Replacements in a nanobody designed against Stachybotrys thioredoxin

The target was thioredoxin from Stachybotrys: MTVHNIQSFQDYKDTLSAHPNVLIDFYATWCGPCKVIAPLLVQCGPYPSTSTHSNEDKFKDIYFAKVDIEEVPDLATELGIRAMPTLVLFKNGEKLEETVGPNPTTLPSFIQKAL

The starting nanobody, numbered sequentially and not by an antibody scheme, was: QVQLVESGGGLVQSGDSLRLSCTASGRTVSYKLMGWYRQAPGKRRELVADISDGGSTKYADSVKGRFTISRDNTKDTVYLQMNSLKPEDTAVYYCNAEPANIPVDYWGKGTQVTVSS

Predicted structure:
Amino acid sequence: MTVHNIQSFQDYKDTLSAHPNVLIDFYATWCGPCKVIAPLLVQCGPYPSTSTHSNEDKFKDIYFAKVDIEEVPDLATELGIRAMPTLVLFKNGEKLEETVGPNPTTLPSFIQKAL
Amino acid sequence: QVQLVESGGGLVQSGDSLRLSCTASGRTVSYKLMGWYRQAPGKRRELVADISDGGSTKYADSVKGRFTISRDNTKDTVYLQMNSLKPEDTAVYYCNAEPANIPVDYWGKGTQVTVSS
């Protein structure tokens, strides 16, 4: 799975400016539950930019990104991230919704809120 | 929502002891794992110790024999007894908890432990 890796607060702002609908996965390498989310993101369909997920088109207008909170700690602080995995959905540069610990049955409906 | 509140941090001298405590509140859930991570300036957060609801423990090699983790399931509280503290133990210590029924890891704001030589 190829998901845009946000590496700075500026990269985050640039990503939101470039894409009207963005889903960001906030994770850490020490977080056991975070490993559950990666397969679920793959199941949501192809990403328009660099995804290998070509046969699922449901969320083609959603830009998928990820943030390691230890690499970009100022962003995690700004957004108040205190649980992981946390998914945050953005529309037109503004936070629309967030969810903690998503599962296969709720993830598609969460992402669909941006559409 | 679950909130984790750490206490017990402070400034101590090399060789001293501290006891950290952390209470999880907000929801009526059980926790399959509670524990402590620490982060020194310029370093990534690392596991210090964790303890399962059944009492199984895991420790980082750097703290074995000096630190003891325990928990009180009736209070949803985890403790870290830190003995023979060294300057290299200086860090922000974060409590974490994993609920039994949700794939999520909660953590608190952290408490500073500073060990002077």
């Amino acid at each position: 799975m190829t998901v845009h890796n946000i590496q700075s607060f500026q990269d985050y702002k640039d990503t939101l400016s470039a894409h009207p609908n963005v889903l960001i996965d906030f994770y850490a390498t020490w977080c056991g539950p975070c490993k559950v989310i990666a397969p679920l993101l793959v199941q949501c369909g192809p990403y328009p930019s660099t995804s290998t997920h070509s046969n699922e088109d449901k969320f083609k207008d959603i830009y998928f990104a990820k943030v390691d909170i230890e690499e970009v700690p100022d962003l995690a602080t700004e957004l108040g991230i205190r649980a992981m995995p946390t998914l945050v959905l953005f529309k037109n540069g503004e936070k629309l919704e967030e969810t903690v610990g998503p599962n296969p049955t709720t993830l598609p409906s969460f992402i669909q809120k941006a559409l | 929502q679950v909130q984790l509140v750490e206490s017990g941090g402070g400034l101590v001298q090399s060789g001293d002891s501290l006891r950290l405590s952390c209470t999880a509140s907000g929801r009526t859930v059980s926790y399959k794992l509670m524990g402590w991570y620490r982060q020194a300036p310029g370093k990534r957060r690392e596991l210090v110790a964790d303890i399962s609801d059944g009492g199984s423990t895991k420790y980082a090699d750097s703290v074995k024999g000096r630190f003891t983790i325990s928990r009180d399931n009736t209070k949803d509280t985890v403790y870290l007894q830190m003995n023979s503290l060294k300057p290299e133990d200086t860090a922000v210590y974060y409590c974490n908890a994993e609920p039994a029924n949700i794939p999520v890891d909660y953590w608190g704001k952290g408490t500073q432990v500073t060990v002077s030589s």

Nothing here was measured: the structures were predicted, and every outcome came from comparing computed interfaces.

The first mutant changed the binder's Ile102 to Pro in the CDR3 loop, where isoleucine had only grazed the target's Gly101. It ranked level with the starting design, which remained the reference, meaning the best design so far. Proline made no lasting contact, so that light touch had probably contributed little.

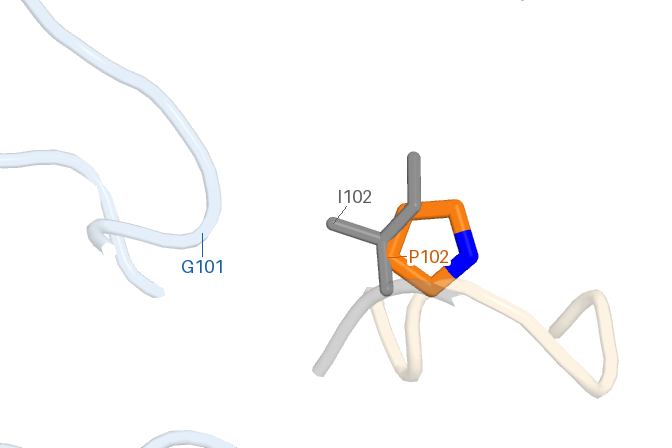
Ile102 to Pro beside the target's Gly101, with the old side chain in gray, the new one in orange and the target in blue. Dashes in these pictures mark polar contacts in a single prediction; the text counts only contacts that most of the models share.

Also in CDR3, Ala100 to Ser replaced a residue with no stable hold on the target. The replacement was predicted to be tolerated, but brought no gain and was not kept. The added hydroxyl found no steady partner on thioredoxin.

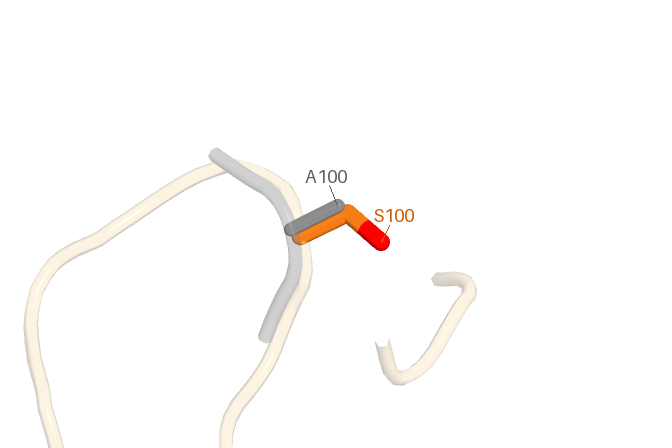
Ala100 to Ser, with no target residue near enough to draw.

Next came Asp105 to Leu in CDR3. The aspartate had rested against the target's Pro33, while its backbone hydrogen-bonded to that of the target's Met84. This mutant ranked far higher and became the reference. Leucine kept the backbone bond and lay against the target's Trp30 and Cys31. Burying a carboxylate means stripping away its water, so a hydrophobic side chain probably suited this largely nonpolar patch much better.

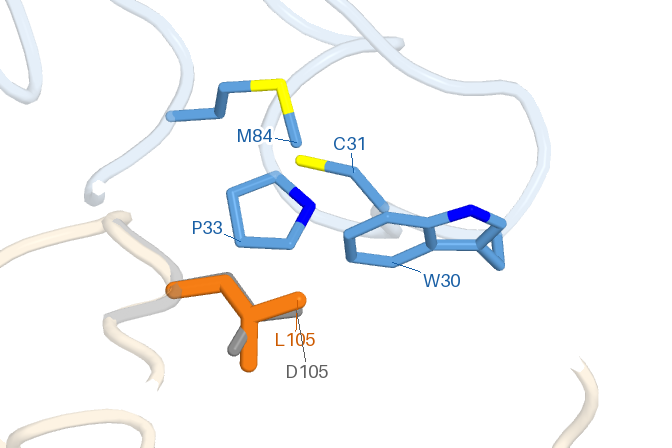
Asp105 to Leu among the target's Trp30, Cys31, Pro33 and Met84.

Leu105 to Arg was then paired with Tyr106 to Phe. Leucine had covered the target's Trp30 and Cys31, and tyrosine its Ala83. The pair was predicted to be damaging and was dropped. Arg105 retained only the backbone bond, and the binder's Arg45 lost the target's Trp30. Phe106 touched the target's Ala83 and Val100, and the binder's Pro103 reached the target's Pro33. Lost nonpolar packing at 105 may have outweighed these additions, although neither replacement was tested alone.

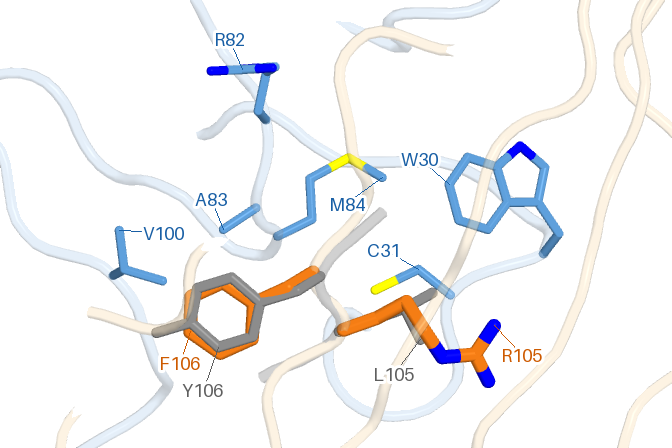
Leu105 to Arg and Tyr106 to Phe, with target residues including Trp30, Cys31, Ala83 and Val100.

In the binder's CDR2, Asp53 to Asn removed a charge from a position without steady target contact. The ranking barely moved, and the reference stood. Asparagine likewise stayed out of the interface.

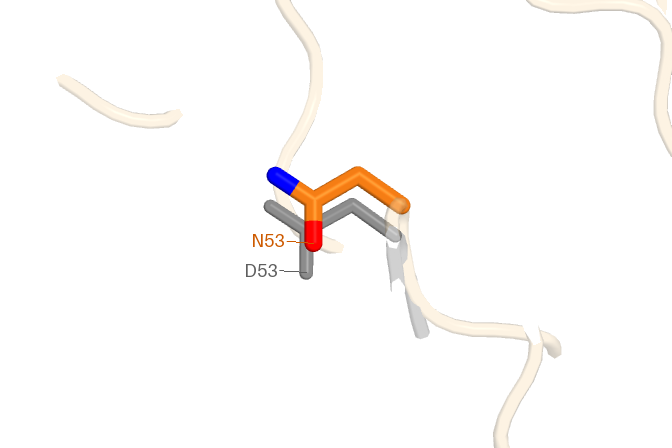
Asp53 to Asn, with no target residue in drawing range.

Tyr106 to Arg replaced the binder's aromatic ring beside the target's Ala83. The mutant ranked lower, so tyrosine stayed. Arginine still touched Ala83, and the contacts alone did not explain the drop. A flexible, charged chain may have suited this spot less well than a rigid ring.

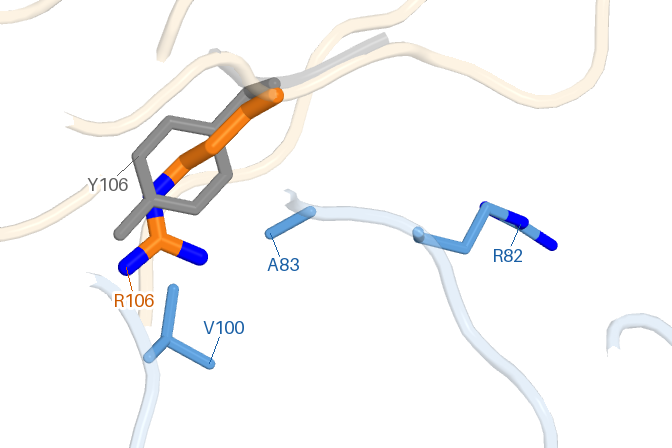
Tyr106 to Arg near the target's Arg82, Ala83 and Val100.

Gly54 to Asp added a side chain at a CDR2 position that had not engaged the target. It was predicted to be tolerated and was not carried forward. The new carboxylate formed no persistent contact with thioredoxin.

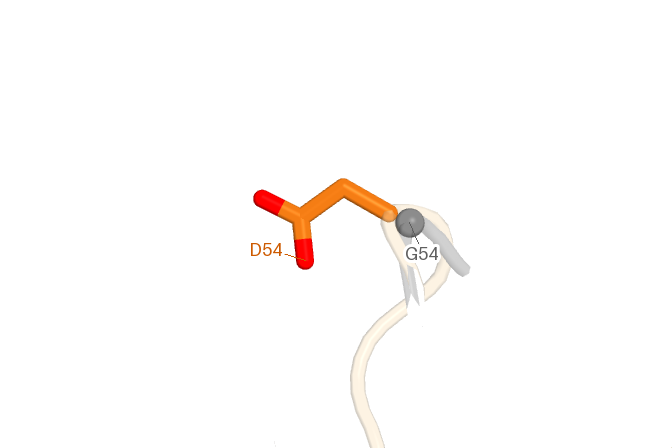
Gly54 to Asp, with no target residue close enough to show.

Ala100 to Ser, at a position still lacking a target partner, was tried again now that the binder carried Leu105. It again ranked about even and was set aside. As before, serine made no stable contact.

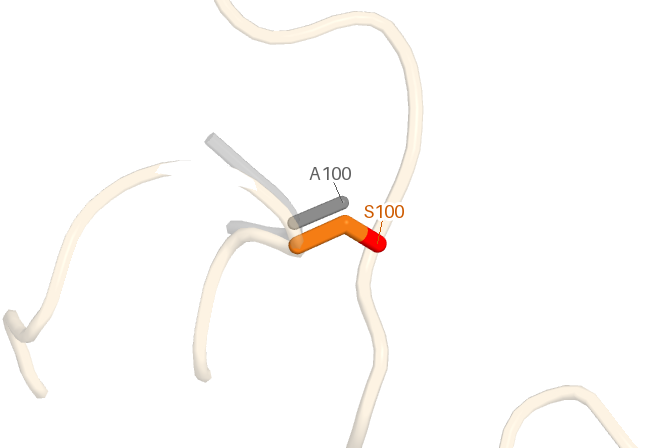
Ala100 to Ser, with the target too distant to draw.

Glu98 to Asp and Tyr106 to Leu were made together in CDR3, where the old residues had touched the target's Pro33 and Ala83, respectively. The combination was predicted to be severely damaging and was discarded. The shorter Asp98 no longer reached Pro33, Leu106 still met Ala83, and the binder's Trp107 lost a contact with the target's Trp30. Reduced reach at 98, the missing ring at 106, or both could have been responsible.

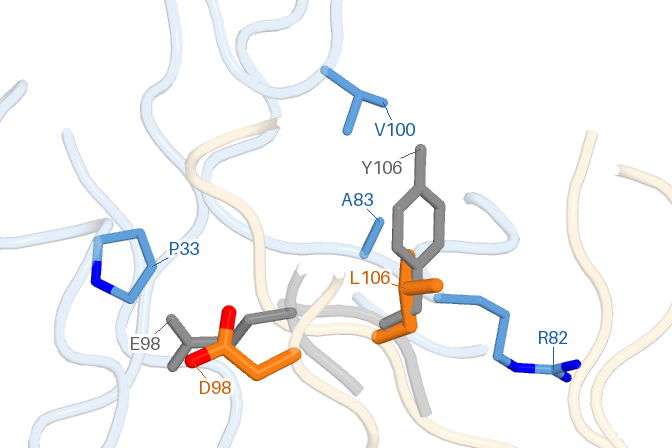
Glu98 to Asp and Tyr106 to Leu, with the target's Pro33, Arg82, Ala83 and Val100.

Leu105 to Phe put a ring where leucine had met the target's Trp30 and Cys31. This mutant ranked alongside the reference, which kept leucine. Phenylalanine touched the target's Trp30 and Pro33 and preserved the backbone bond, though the binder's Trp107 lost Trp30. The patch apparently accepted a larger nonpolar group without rewarding it.

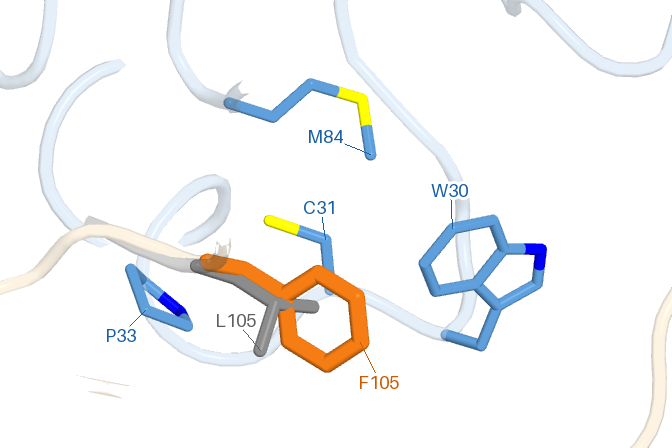
Leu105 to Phe against the target's Trp30, Cys31, Pro33 and Met84.

Asn96 to Ser and Ala100 to Ser changed two CDR3 residues, neither in steady contact with the target. Together they were predicted to be advantageous, and both joined Leu105 in the new reference. Neither serine gained a target partner, so the contacts left the gain unexplained. Since Ala100 to Ser alone had been neutral, Ser96 probably mattered, by itself or with Ser100, perhaps through the shape of the loop.

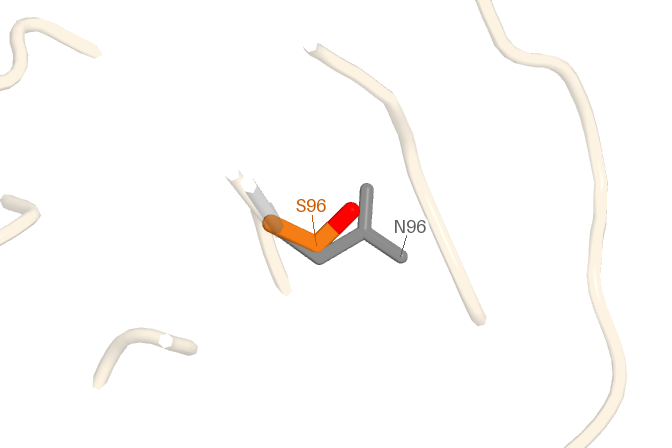
Asn96 to Ser, with no target residue near enough to appear.

Pro99 to Leu removed a rigid CDR3 residue that had no lasting target contact. The replacement was predicted to be tolerated but was not adopted. Leucine also stayed off the target, while the binder's Val104 picked up the target's Gly101 to no evident benefit.

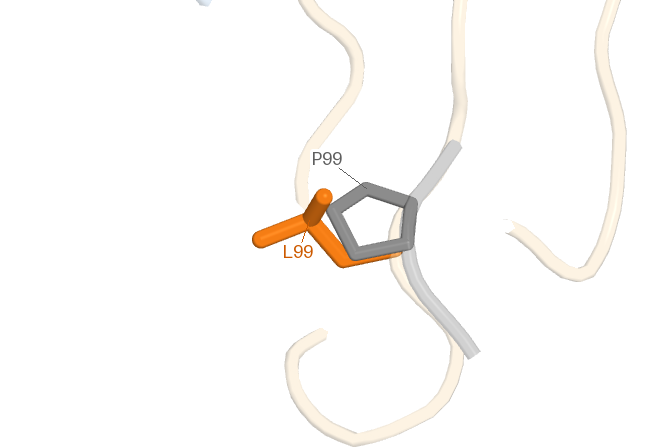
Pro99 to Leu, with no target residue within drawing distance.

In CDR1, Leu33 to Ile altered the branching of a side chain outside the interface. The rank was essentially unchanged, and leucine was retained. Isoleucine found no target partner, and a new contact between the binder's Tyr106 and the target's Val100 seemed to matter little.

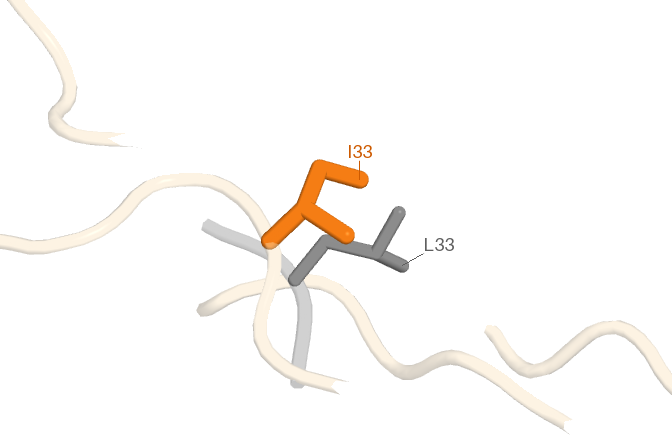
The binder's Leu33 to Ile, with no target residue close by.

Leu105 to Met replaced a side chain that, in the current reference, touched the target's Trp30, Cys31 and Pro33. It was predicted to be tolerated, leaving the reference as it was. Methionine kept Trp30, Pro33 and the backbone bond, and the binder's Val104 gained the target's Gly101. Its flexible, nonpolar chain plausibly did much the same job as leucine.

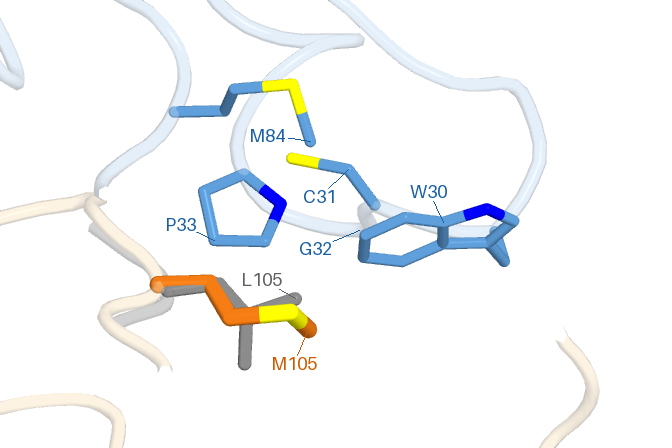
Leu105 to Met beside the target's Trp30, Cys31, Gly32, Pro33 and Met84.

Leu105 to Tyr placed a phenol at that same patch of Trp30, Cys31 and Pro33 on the target. The mutant ranked far lower and was not kept. Tyrosine held only Trp30 and the backbone bond. The binder's Tyr37 also lost its hydrogen bond to the backbone of Trp30, and the binder's Trp107 lost its packing there. Phenylalanine had been tolerated, albeit in an earlier reference, so the hydroxyl's polarity or extra length was a likelier cause than the ring.

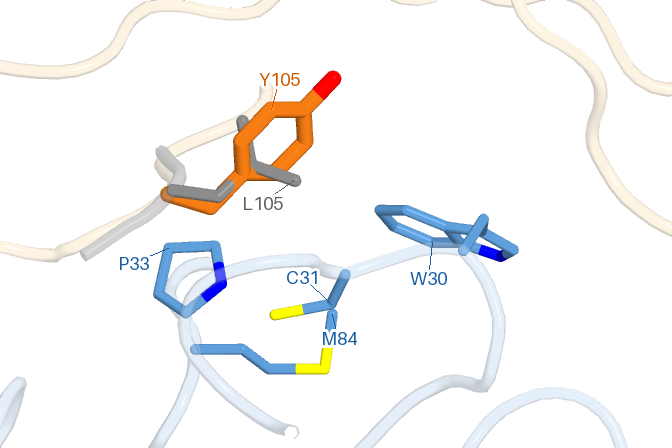
Leu105 to Tyr with the target's Trp30, Cys31, Pro33 and Met84.

Leu105 to Glu introduced an acid where leucine had contacted those three target residues. This was predicted to be strongly damaging, and leucine stayed. Glutamate kept just the target's Pro33 and the backbone bond, as the original aspartate had, and the hydrogen bond from the binder's Tyr37 disappeared. Charge again appeared poorly matched to this surface.

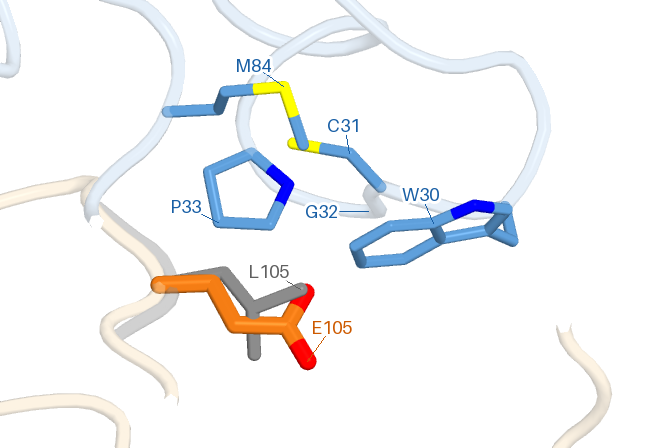
Leu105 to Glu near the target's Trp30, Cys31, Gly32, Pro33 and Met84.

Thr28 to Ser and Leu33 to Ile were combined in CDR1, where neither original residue had a steady target partner. The mutant ranked about level, and neither replacement was retained. Both new side chains remained clear of the interface.

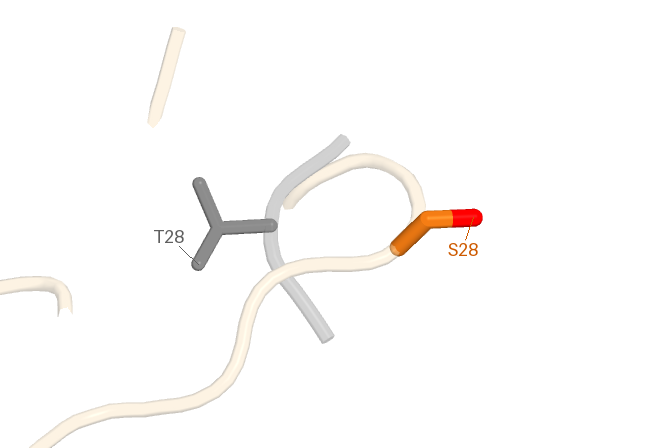
Thr28 to Ser, with the old binder laid onto the new pose and no target residue near enough to draw.

Ser30 to Thr added a methyl group to another CDR1 residue lacking stable target contact. It was predicted to be tolerated and left the reference unchanged. Threonine did not engage thioredoxin either.

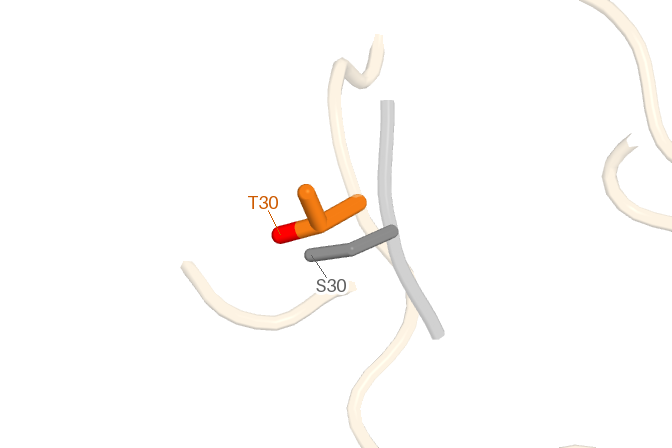
The binder's Ser30 to Thr, with the target out of drawing range.

Pro103 to Lys was combined with Leu105 to Arg. Proline had lightly brushed the target's Pro33, Met84, Pro85 and Gly101, while leucine had covered its Trp30, Cys31 and Pro33. The mutant ranked far lower and was dropped. Lys103 leaned on Pro33, but Arg105 again kept only the backbone bond. Lost packing at 105 was a likely contributor, though removing proline's rigidity or adding a second positive charge could also have counted.

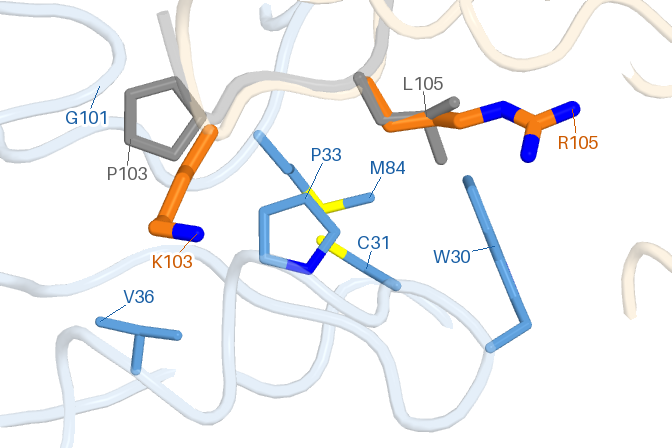
Pro103 to Lys and Leu105 to Arg, with the target's Trp30, Cys31, Pro33, Val36, Met84 and Gly101.

The best design overall carried Asp105 to Leu, Asn96 to Ser and Ala100 to Ser. It ranked far higher than the start, and its interface was predicted with moderate confidence. Its sequence was: QVQLVESGGGLVQSGDSLRLSCTASGRTVSYKLMGWYRQAPGKRRELVADISDGGSTKYADSVKGRFTISRDNTKDTVYLQMNSLKPEDTAVYYCSAEPSNIPVLYWGKGTQVTVSS

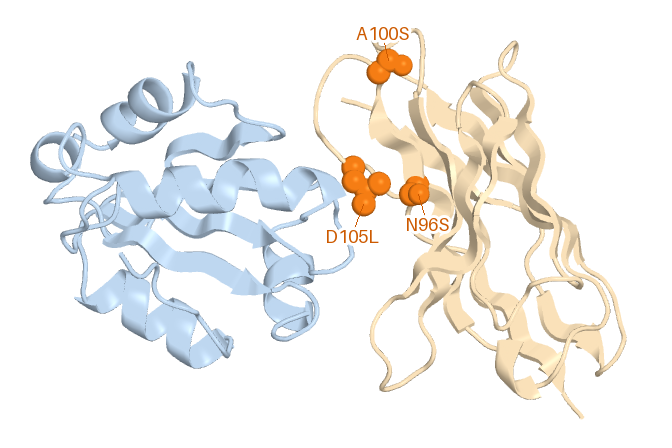
The whole final complex, with the target in pale blue, the binder in pale orange and the side chains that differ from the start as orange spheres.

Against this target, the predictions favored a nonpolar side chain at binder position 105, covering the patch formed by the target's Trp30, Cys31 and Pro33. Leucine, methionine and phenylalanine served comparably, whereas designs with aspartate, glutamate, tyrosine or arginine ranked lower, arginine having been tried only in pairs. Every variant kept the backbone bond to the target's Met84, which suggested that the side chain made the difference.

The binder's framework carried much of the remaining modelled interface, although it was never varied. Its Tyr37 and Arg45 met the target's Trp30, and its Arg44 formed a salt bridge with the target's Asp68. Its Trp107 lay against the target's Trp30, Ile69 and Ile81 through Met84, with a backbone bond to Arg82. In CDR3, the nonpolar Val104 touched the target's Met84 and Val100.

The predictions also favored serines at binder positions 96 and 100 together, and keeping Glu98 and Tyr106 against the target's Pro33 and Ala83. The replacements tried in CDR1 and CDR2 made little difference. The choices to avoid were charge or tyrosine at 105, arginine at 106, and shortening residue 98 while removing the ring at 106.